The target is the tryptophan RNA-binding attenuation protein from Bacillales.

Target sequence: MLADPVERAHQKRKVRKVSVTISTDDLELPCPHCNGEKYVILNEEKAACPKCDGRGVILTALGQTLLHFIKKHS

Starting antibody Fv, with its heavy (HC) and light (LC) chains each numbered sequentially: VH: QVQLVQSGAEVKKPGASVKVSCKAFGYTFTDYNIHWVRQAPGQGLEWVGWISPNSGYTNYAQKFQGRVTMTRDTSISTAYMELSRLRSDDTAVYYCAREEIYFWSLDIWGQGTMVTVSS VL: DIQMTQSPSSVSASVGDRVTIACRASESIDSYLNWYQQRPGKAPQLLIYAASFLESGVPSRFSGSGSGTDFTLTINSLQPEDFATYYCQQLFKYPGTFGGGTKLEIK

Predicted structure:
């Protein structure tokens, strides 16, 4: 019925820690336009891939979620 | 305010060419790609192609390869689409749209340019 | 080329109804799926990006879900301004492609 006041006070003082491990493979995939090469051929010369801006990678669903969260709270 | 403003309506005869402009306001023009999308009367959206304003790199749908040329003039933040050898089935509204580069979405659209091709 | 198949092609519904629109890609586009709303006589407007994120200013009655090849757009409690045509789209691979559209009409 009613919670023990002492037990409730102890629970309020505990800070619950949550740890999540995220690797690079969880966040990024090879760019499908340049196939991870980072460049395309423009006028017979290498140019930075305009789709991934030369990064060679794009975001996974988790990466998109994290970026959206960061942009929302910046 | 971020916006894309397109040139006015055009009426052309078959065999002619048309060049539509798309001027960007309120953002750094070279940071975003520009796509061209058309819509025939009563029909759905059809992707024509895109241009990188930074590099000038282009990619066109196969259907338009050889008839479409996309260019830009970064000094006036303007993209262009030219379509040659016009046919009556090229009658459509032509939109330019800005690609948000992180999520690959078309977040800002021009108002559209009606191109009518009639005999 | 990645084909985008939308269904249904049209829906007749009443204000307050819940509507679900499906979009299927012919190969995986991960979560890179966009939804656009087009009101009659107007340019399309971005509604949802990355399958599930609402564009700024889009009401919370809109939601998107899915990944890989199968995606849905859901409109809860339709409002009069929601009667429009909806398009899914991918720019994951070139050529970029749109679904055929879903026209949402008032019953």
């Amino acid at each position: 019925m009613l919670a023990d006041p002492v037990e409730r006070a102890h629970q309020k003082r505990k800070v619950r820690k949550v740890s999540v491990t995220i690797s690079t493979d969880d966040l990024e995939l090879p760019c499908p336009h340049c196939n991870g090469e980072k460049y395309v051929i423009l006028n017979e010369e290498k140019a930075a891939c305009p789709k991934c801006d030369g990064r060679g990678v794009i975001l996974t669903a988790l990466g998109q979620t994290l970026l959206h969260f960061i942009k929302k709270h910046s | 305010q971020v916006q894309l403003v397109q040139s006015g309506a055009e009426v052309k005869k078959p065999g002619a060419s048309v060049k539509v402009s798309c001027k960007a306001f309120g953002y750094t023009f070279t940071d975003y790609n520009i796509h061209w999308v058309r819509q025939a009367p009563g029909q759905g959206l059809e992707w024509v192609g895109w241009i990188s304003p930074n590099s000038g790199y282009t990619n066109y749908a196969q259907k338009f390869q050889g008839r479409v040329t996309m260019t830009r003039d970064t000094s006036i933040s303007t993209a262009y689409m030219e379509l040659s050898r016009l046919r009556s089935d090229d009658t459509a509204v032509y939109y330019c749209a800005r690609e948000e580069i992180y999520f690959w979405s078309l977040d800002i659209w021009g108002q559209g340019t009606m191109v009518t091709v009639s005999s | 080329d990645i084909q985008m198949t939308q269904s249904p092609s049209s829906v007749s519904a009443s204000v307050g109804d819940r509507v679900t629109i499906a979009c299927r890609a012919s190969e995986s586009i991960d979560s890179y799926l966009n939804w656009y709303q087009q009101r009659p006589g107007k340019a399309p407007q971005l509604l949802i990006y990355a399958a599930s994120f609402l564009e700024s200013g889009v009401p919370s009655r809109f939601s998107g879900s899915g990944s890989g090849t199968d995606f849905t757009l859901t409109i809860n409690s339709l409002q009069p301004e929601d009667f429009a045509t909806y398009y899914c789209q991918q720019l994951f691979k070139y050529p970029g492609t749109f679904g055929g559209g879903t026209k949402l009409e008032i019953k």

All structures and all shifts in binding described here are computed predictions, and none has been checked by measurement.

What happens with HC Y102W in CDR-H3 and LC Y49E in the framework?

Predicted binding is about unchanged, so the starting design stays. The larger HC W102 keeps the tyrosine's contact with target L67 and also reaches R55 and L59. However, LC E49 gives up a hydrogen bond to target H68, and HC F103 leaves target L67, so gains and losses may cancel.

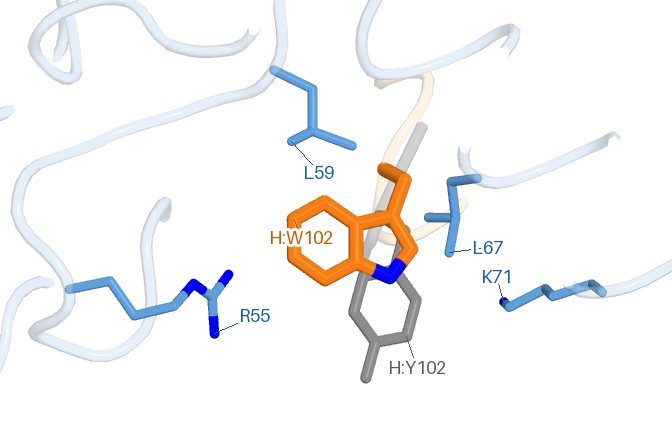
HC Y102W is shown with target R55, L59, L67 and K71, with the old side chain gray, the new one orange and the target residues blue. Dashes in these pictures mark polar contacts in a single prediction; a bond that most other predictions lack is treated as absent in the text.

How does LC D30Y, in CDR-L1, fare?

The calculation has no real preference, and the change is dropped. The aspartate only grazes target L29, T60 and A61, while the tyrosine rests against L29, a hydrophobic contact that seems to add little.

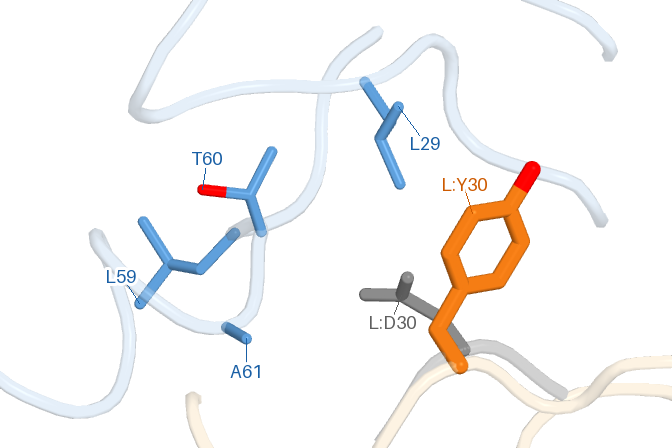
LC D30Y is shown with target L29, L59, T60 and A61.

What does HC E100A do in CDR-H3?

It leaves predicted binding about level and is not kept. In this design the glutamate only brushes target K71, so alanine may have little to lose. Elsewhere, LC D30 gains contacts with target T60 and A61, while HC E99 loses its salt bridge to target K51.

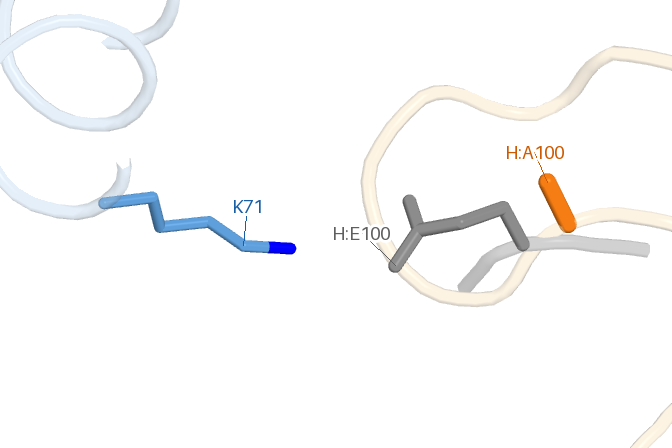
HC E100A is shown with target K71.

What follows from LC D30E/Y49L/F53L, spanning CDR-L1, the framework and CDR-L2?

Predicted binding is improved, and this mutant becomes the best design so far. LC L49 packs against target H68 in place of the tyrosine's hydrogen bond, and the histidine now bonds to the backbone of LC L54. LC L53 covers target Q64, T65 and H68 as the phenylalanine did, while LC E30 makes no lasting contact. HC Y102 also gains target R55 and L59. The smaller leucines may let the target helix settle better, but no single change can be credited.

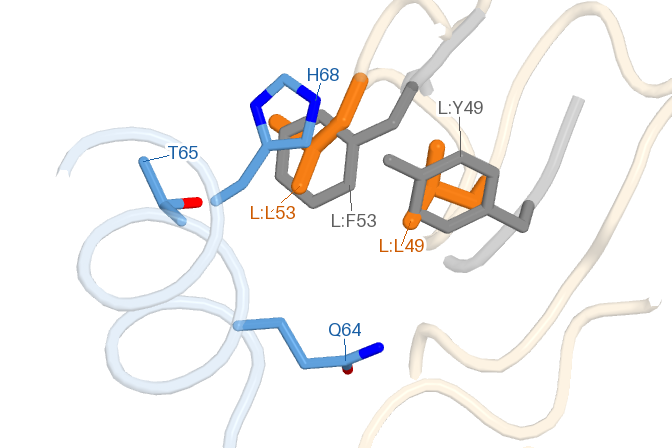
LC Y49L/F53L is shown with target Q64, T65 and H68.

How does HC W50F in CDR-H2 do alongside LC A50Y/Y94Q in CDR-L2 and CDR-L3?

This mutant is predicted to weaken binding and is set aside. HC F50 still meets target P50, and LC Y50 adds target A61 to the alanine's contact with Q64. LC Q94, though, loses the tyrosine's packing against target H33 and K51, and LC S31 loses target A61 and Q64. Which change carries the cost is unclear.

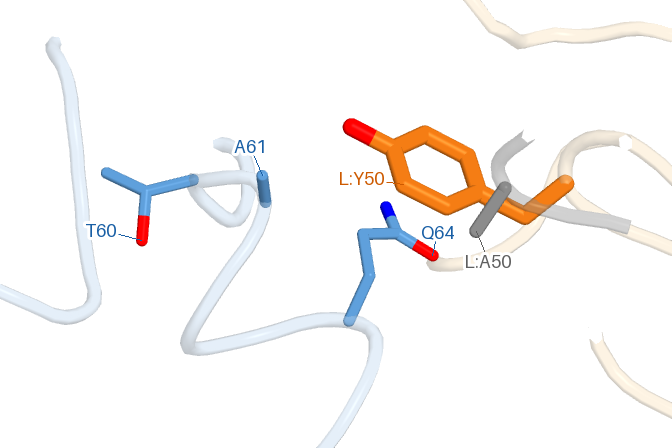
LC A50Y is shown with target T60, A61 and Q64.

What is the effect of HC F103L in CDR-H3 with LC L91Q in CDR-L3?

Predicted binding is reduced, so neither is kept. HC L103 holds on to target Q64 and L67, adding a backbone hydrogen bond to Q64, but lacks the ring's contact with H68. LC Q91 preserves the backbone hydrogen bond to target K51. Poorer coverage of the helix is therefore a plausible cause.

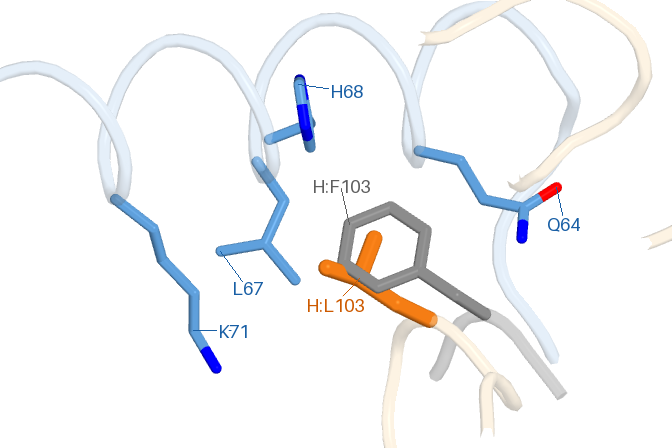
HC F103L is shown with target Q64, L67, H68 and K71.

What comes of LC S31L/A50Y/Y94L, one change in each light-chain CDR?

The calculation strongly disfavors it, and it is discarded. LC S31 packs against target A61 and hydrogen-bonds to Q64, whereas leucine has no hydroxyl and only skims A61. LC L94 loses target H33 and K51. LC Y50 again lies against target A61 and Q64, while LC Y32 loses the latter, which suggests that two bulkier residues crowd this part of the helix.

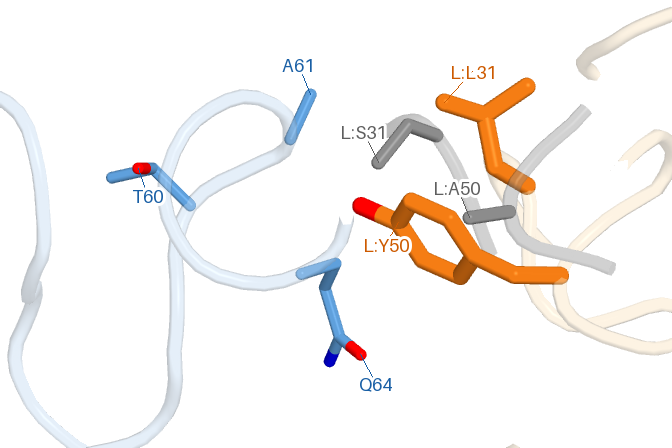
LC S31L/A50Y is shown with target T60, A61 and Q64.

How does HC F103H paired with LC L53S compare?

Binding is predicted to weaken, and the best design so far stands. HC H103 retains only a faint touch on target Q64, and LC S53 gives up the leucine's contacts with target Q64, T65 and H68. A salt bridge that HC E100 makes with target K71 in the best design so far also disappears. Smaller, more polar side chains appear to cover this helix poorly.

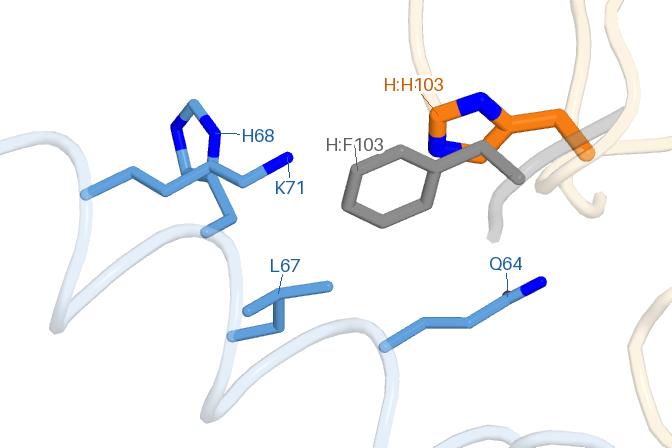
HC F103H is shown with target Q64, L67, H68 and K71.

What happens when HC W50I joins LC L49N/A50Y?

Predicted binding is essentially unchanged, and nothing is carried forward. HC I50 loses target P50, and LC N49 scarcely reaches target H68. LC Y50 meets target A61 and Q64 as LC S31 lets go of them. New contacts may compensate, including a hydrogen bond from HC N33 to the backbone of target P50 and packing of HC S55 and HC Y57 against target A47.

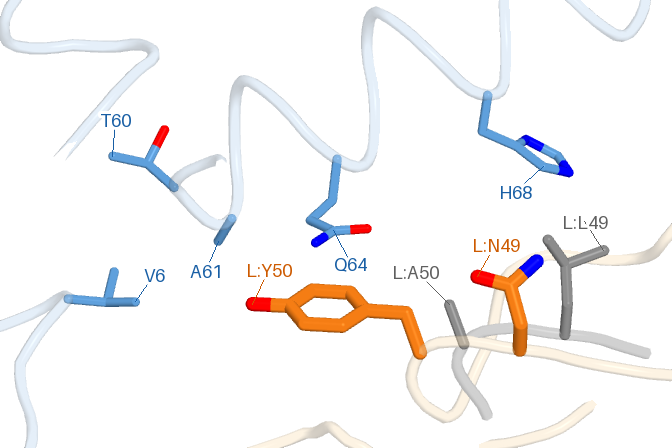
LC L49N/A50Y is shown with target residues including A61, Q64 and H68.

What does HC E100S do on its own?

Predicted binding is greatly reduced, so the glutamate stays. Serine cannot form the salt bridge to target K71, and the contact of HC Y102 with target L59 and the hydrogen bond from LC S31 to target Q64 also go. Alanine was tolerated in the starting design, where this bridge had not formed, so the glutamate's value seems to depend on its surroundings.

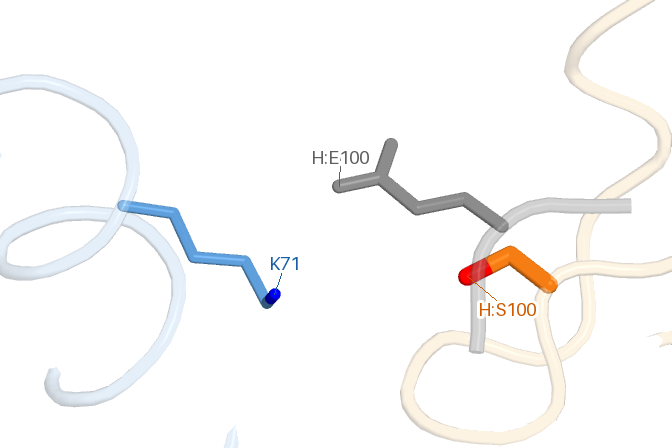
HC E100S is shown with target K71.

Where does HC Y102F/F103S, with LC Y32F in CDR-L1, leave the design?

The mutant is strongly disfavored by the calculation and is dropped. HC S103 gives up nearly all the packing against target Q64, L67 and H68, and HC F102 keeps target R55 and L59 but loses L67. LC F32 lies against target L29, I58, L59 and T60, yet has no hydroxyl to bond to the L59 backbone. Both the uncovered helix and the missing hydrogen bond may contribute.

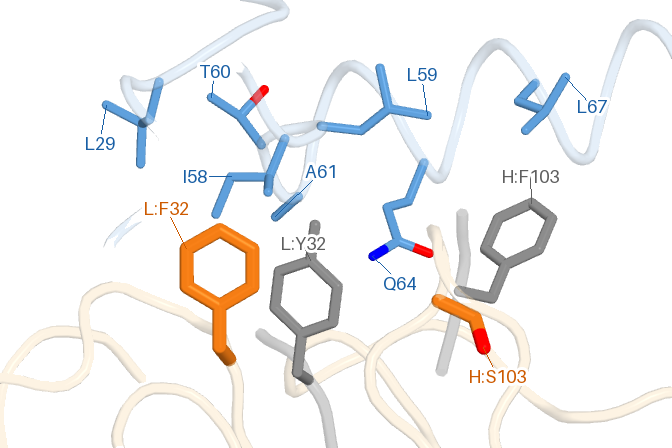
LC Y32F and HC F103S are shown with target residues including I58, L59, Q64 and L67.

What about HC W104M in CDR-H3 together with LC Y94D?

The pair is predicted to strengthen binding and is carried forward. Methionine packs against target K51 and I58 as tryptophan did, though without the hydrogen bond to the K51 backbone. LC D94 only grazes target H33 and K51, where the tyrosine packed. Meanwhile HC Y57 gains target H33, LC F92 gains target I58 and LC K93 gains target P32. Removing two large rings may let these neighbors close in, and an acid may suit the nearby lysine, but the two changes are not tested apart.

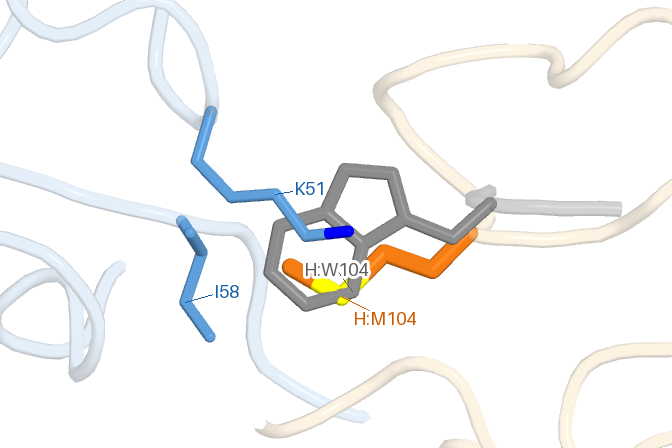
HC W104M is shown with target K51 and I58.

How does the design respond to HC Y102R/F103D?

Predicted binding is reduced, and both aromatic residues are retained. HC R102 trades packing against target R55, L59 and L67 for a positive charge close to R55, which probably repels it. HC D103 hardly touches target H68 and leaves Q64 and L67. The salt bridge from HC E100 to target K71 is lost as well.

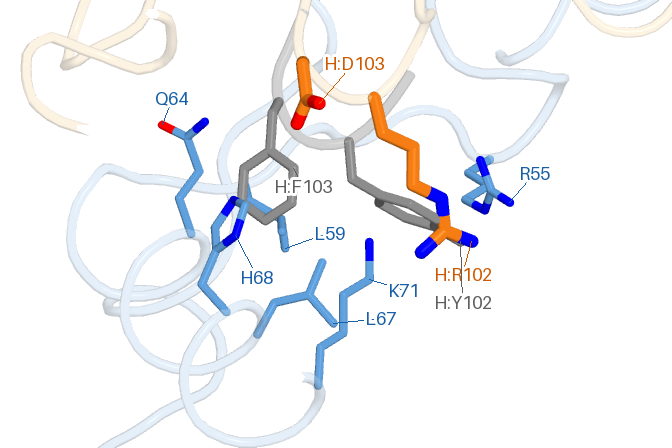
HC Y102R/F103D is shown with target R55, L59, Q64, L67, H68 and K71.

What results from HC W50Y/M104D with LC S31R?

The calculation predicts much weaker binding, so the mutant goes no further. HC Y50 preserves the contact with target P50, but HC D104 loses target I58 and only brushes K51. LC R31 loses the serine's hydrogen bond to target Q64 and most of its contact with A61. Despite the nearby lysine, HC position 104 seems to need hydrophobic bulk more than negative charge, although the other changes may share the cost.

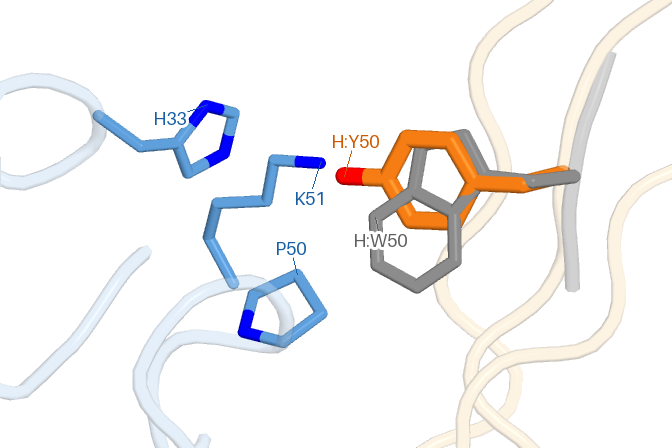
HC W50Y is shown with target H33, P50 and K51.

How does HC F103S fare with LC L53Q/F92I, in CDR-L2 and CDR-L3?

Predicted binding is sharply reduced, and the changes are rejected. Beforehand, HC F103 covers target Q64, L67 and H68, LC L53 meets target H68, and LC F92 rests on target P32 and I58. The mutant cannot be placed reliably on the target, so there are no trustworthy new contacts to explain the result.

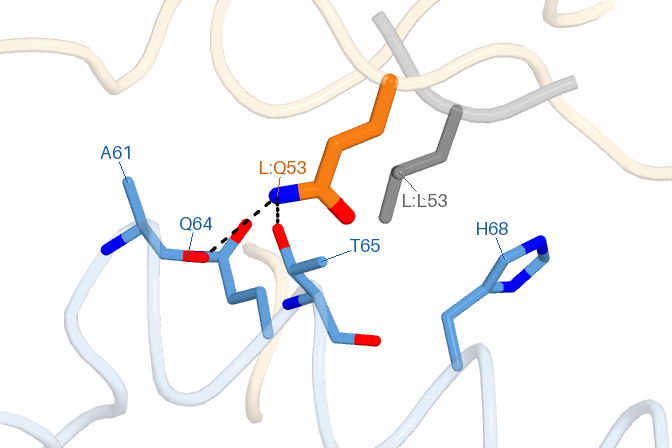
LC L53Q is shown with target A61, Q64, T65 and H68.

What do HC Y57H/E100D, in CDR-H2 and CDR-H3, and LC L91I do together?

They are predicted to weaken binding greatly and are not adopted. HC H57 keeps the hydrogen bond to target H33 and the packing against V40 and P50, but no longer packs against H33. HC D100 loses the salt bridge to target K71, perhaps because aspartate is too short. LC I91 loses the backbone hydrogen bond to target K51. The broken bridge echoes HC E100S, though here it is not isolated.

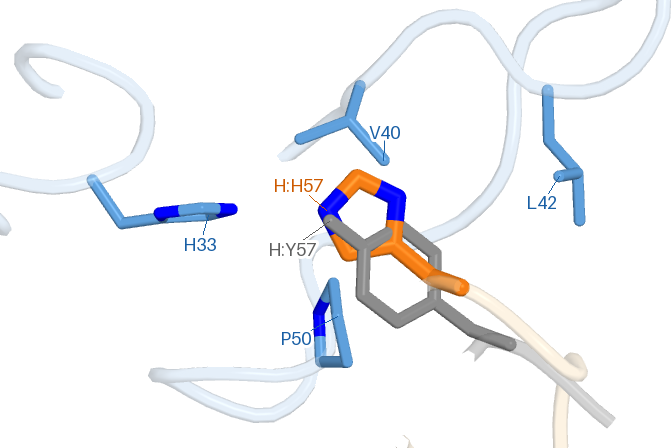
HC Y57H is shown with target H33, V40, L42 and P50.

What is the effect of HC I101K in CDR-H3?

The calculation favors it, and it is kept. Isoleucine only skims target P50 and K51, whereas lysine forms a salt bridge with target D53. HC N33 also gains a hydrogen bond to the backbone of target P50, while LC L91 loses its bond to target K51. The new charge pair is the likeliest source of the gain.

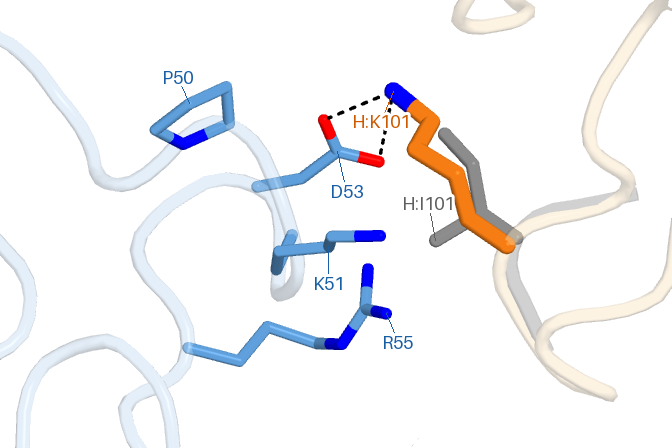
HC I101K is shown with target P50, K51, D53 and R55.

The best design overall carries HC I101K/W104M and LC D30E/Y49L/F53L/Y94D. Its predicted binding is greatly improved over the start, and its interface is modelled with confidence.

Final sequence: VH: QVQLVQSGAEVKKPGASVKVSCKAFGYTFTDYNIHWVRQAPGQGLEWVGWISPNSGYTNYAQKFQGRVTMTRDTSISTAYMELSRLRSDDTAVYYCAREEKYFMSLDIWGQGTMVTVSS VL: DIQMTQSPSSVSASVGDRVTIACRASESIESYLNWYQQRPGKAPQLLILAASLLESGVPSRFSGSGSGTDFTLTINSLQPEDFATYYCQQLFKDPGTFGGGTKLEIK

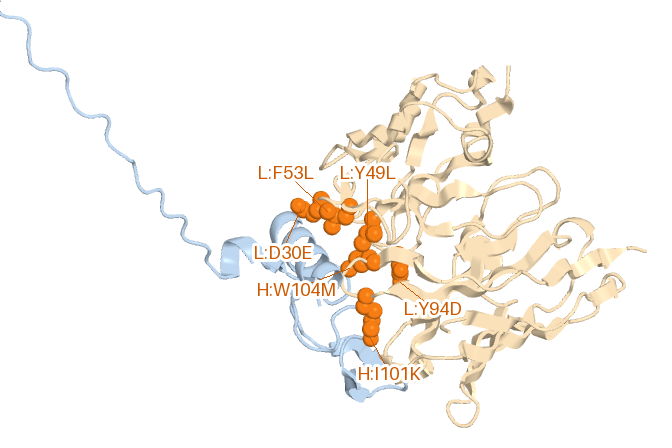
The whole final complex is shown with the target pale blue, the binder pale orange and the side chains that differ from the start as orange spheres.

Against this target, the predictions favor hydrophobic cover on the helix bearing Q64, L67 and H68. Phenylalanine suits HC 103, where every mutant with a replacement is disfavored, although each also carries other changes. Leucines at LC 49 and LC 53 are favored as part of a set. An aromatic residue at HC 102 spans target R55, L59 and L67, while methionine at HC 104 and phenylalanine at LC 92 meet target I58.

Around this packing, the predictions favor long, complementary charged side chains: HC E99 for target K51, HC K101 for target D53, and HC E100, which bridges to target K71 in intermediate designs, though not evidently in the final one. Hydroxyl-bearing residues supply hydrogen bonds, from HC Y57 to target H33, LC S31 to target Q64 and LC Y32 to the backbone of target L59. The calculation disfavors shortening HC E100 once its bridge has formed. It also disfavors combinations that put small or polar residues at HC 103 or LC 53, a positive charge at HC 102, an acid at HC 104, or bulk at LC 31.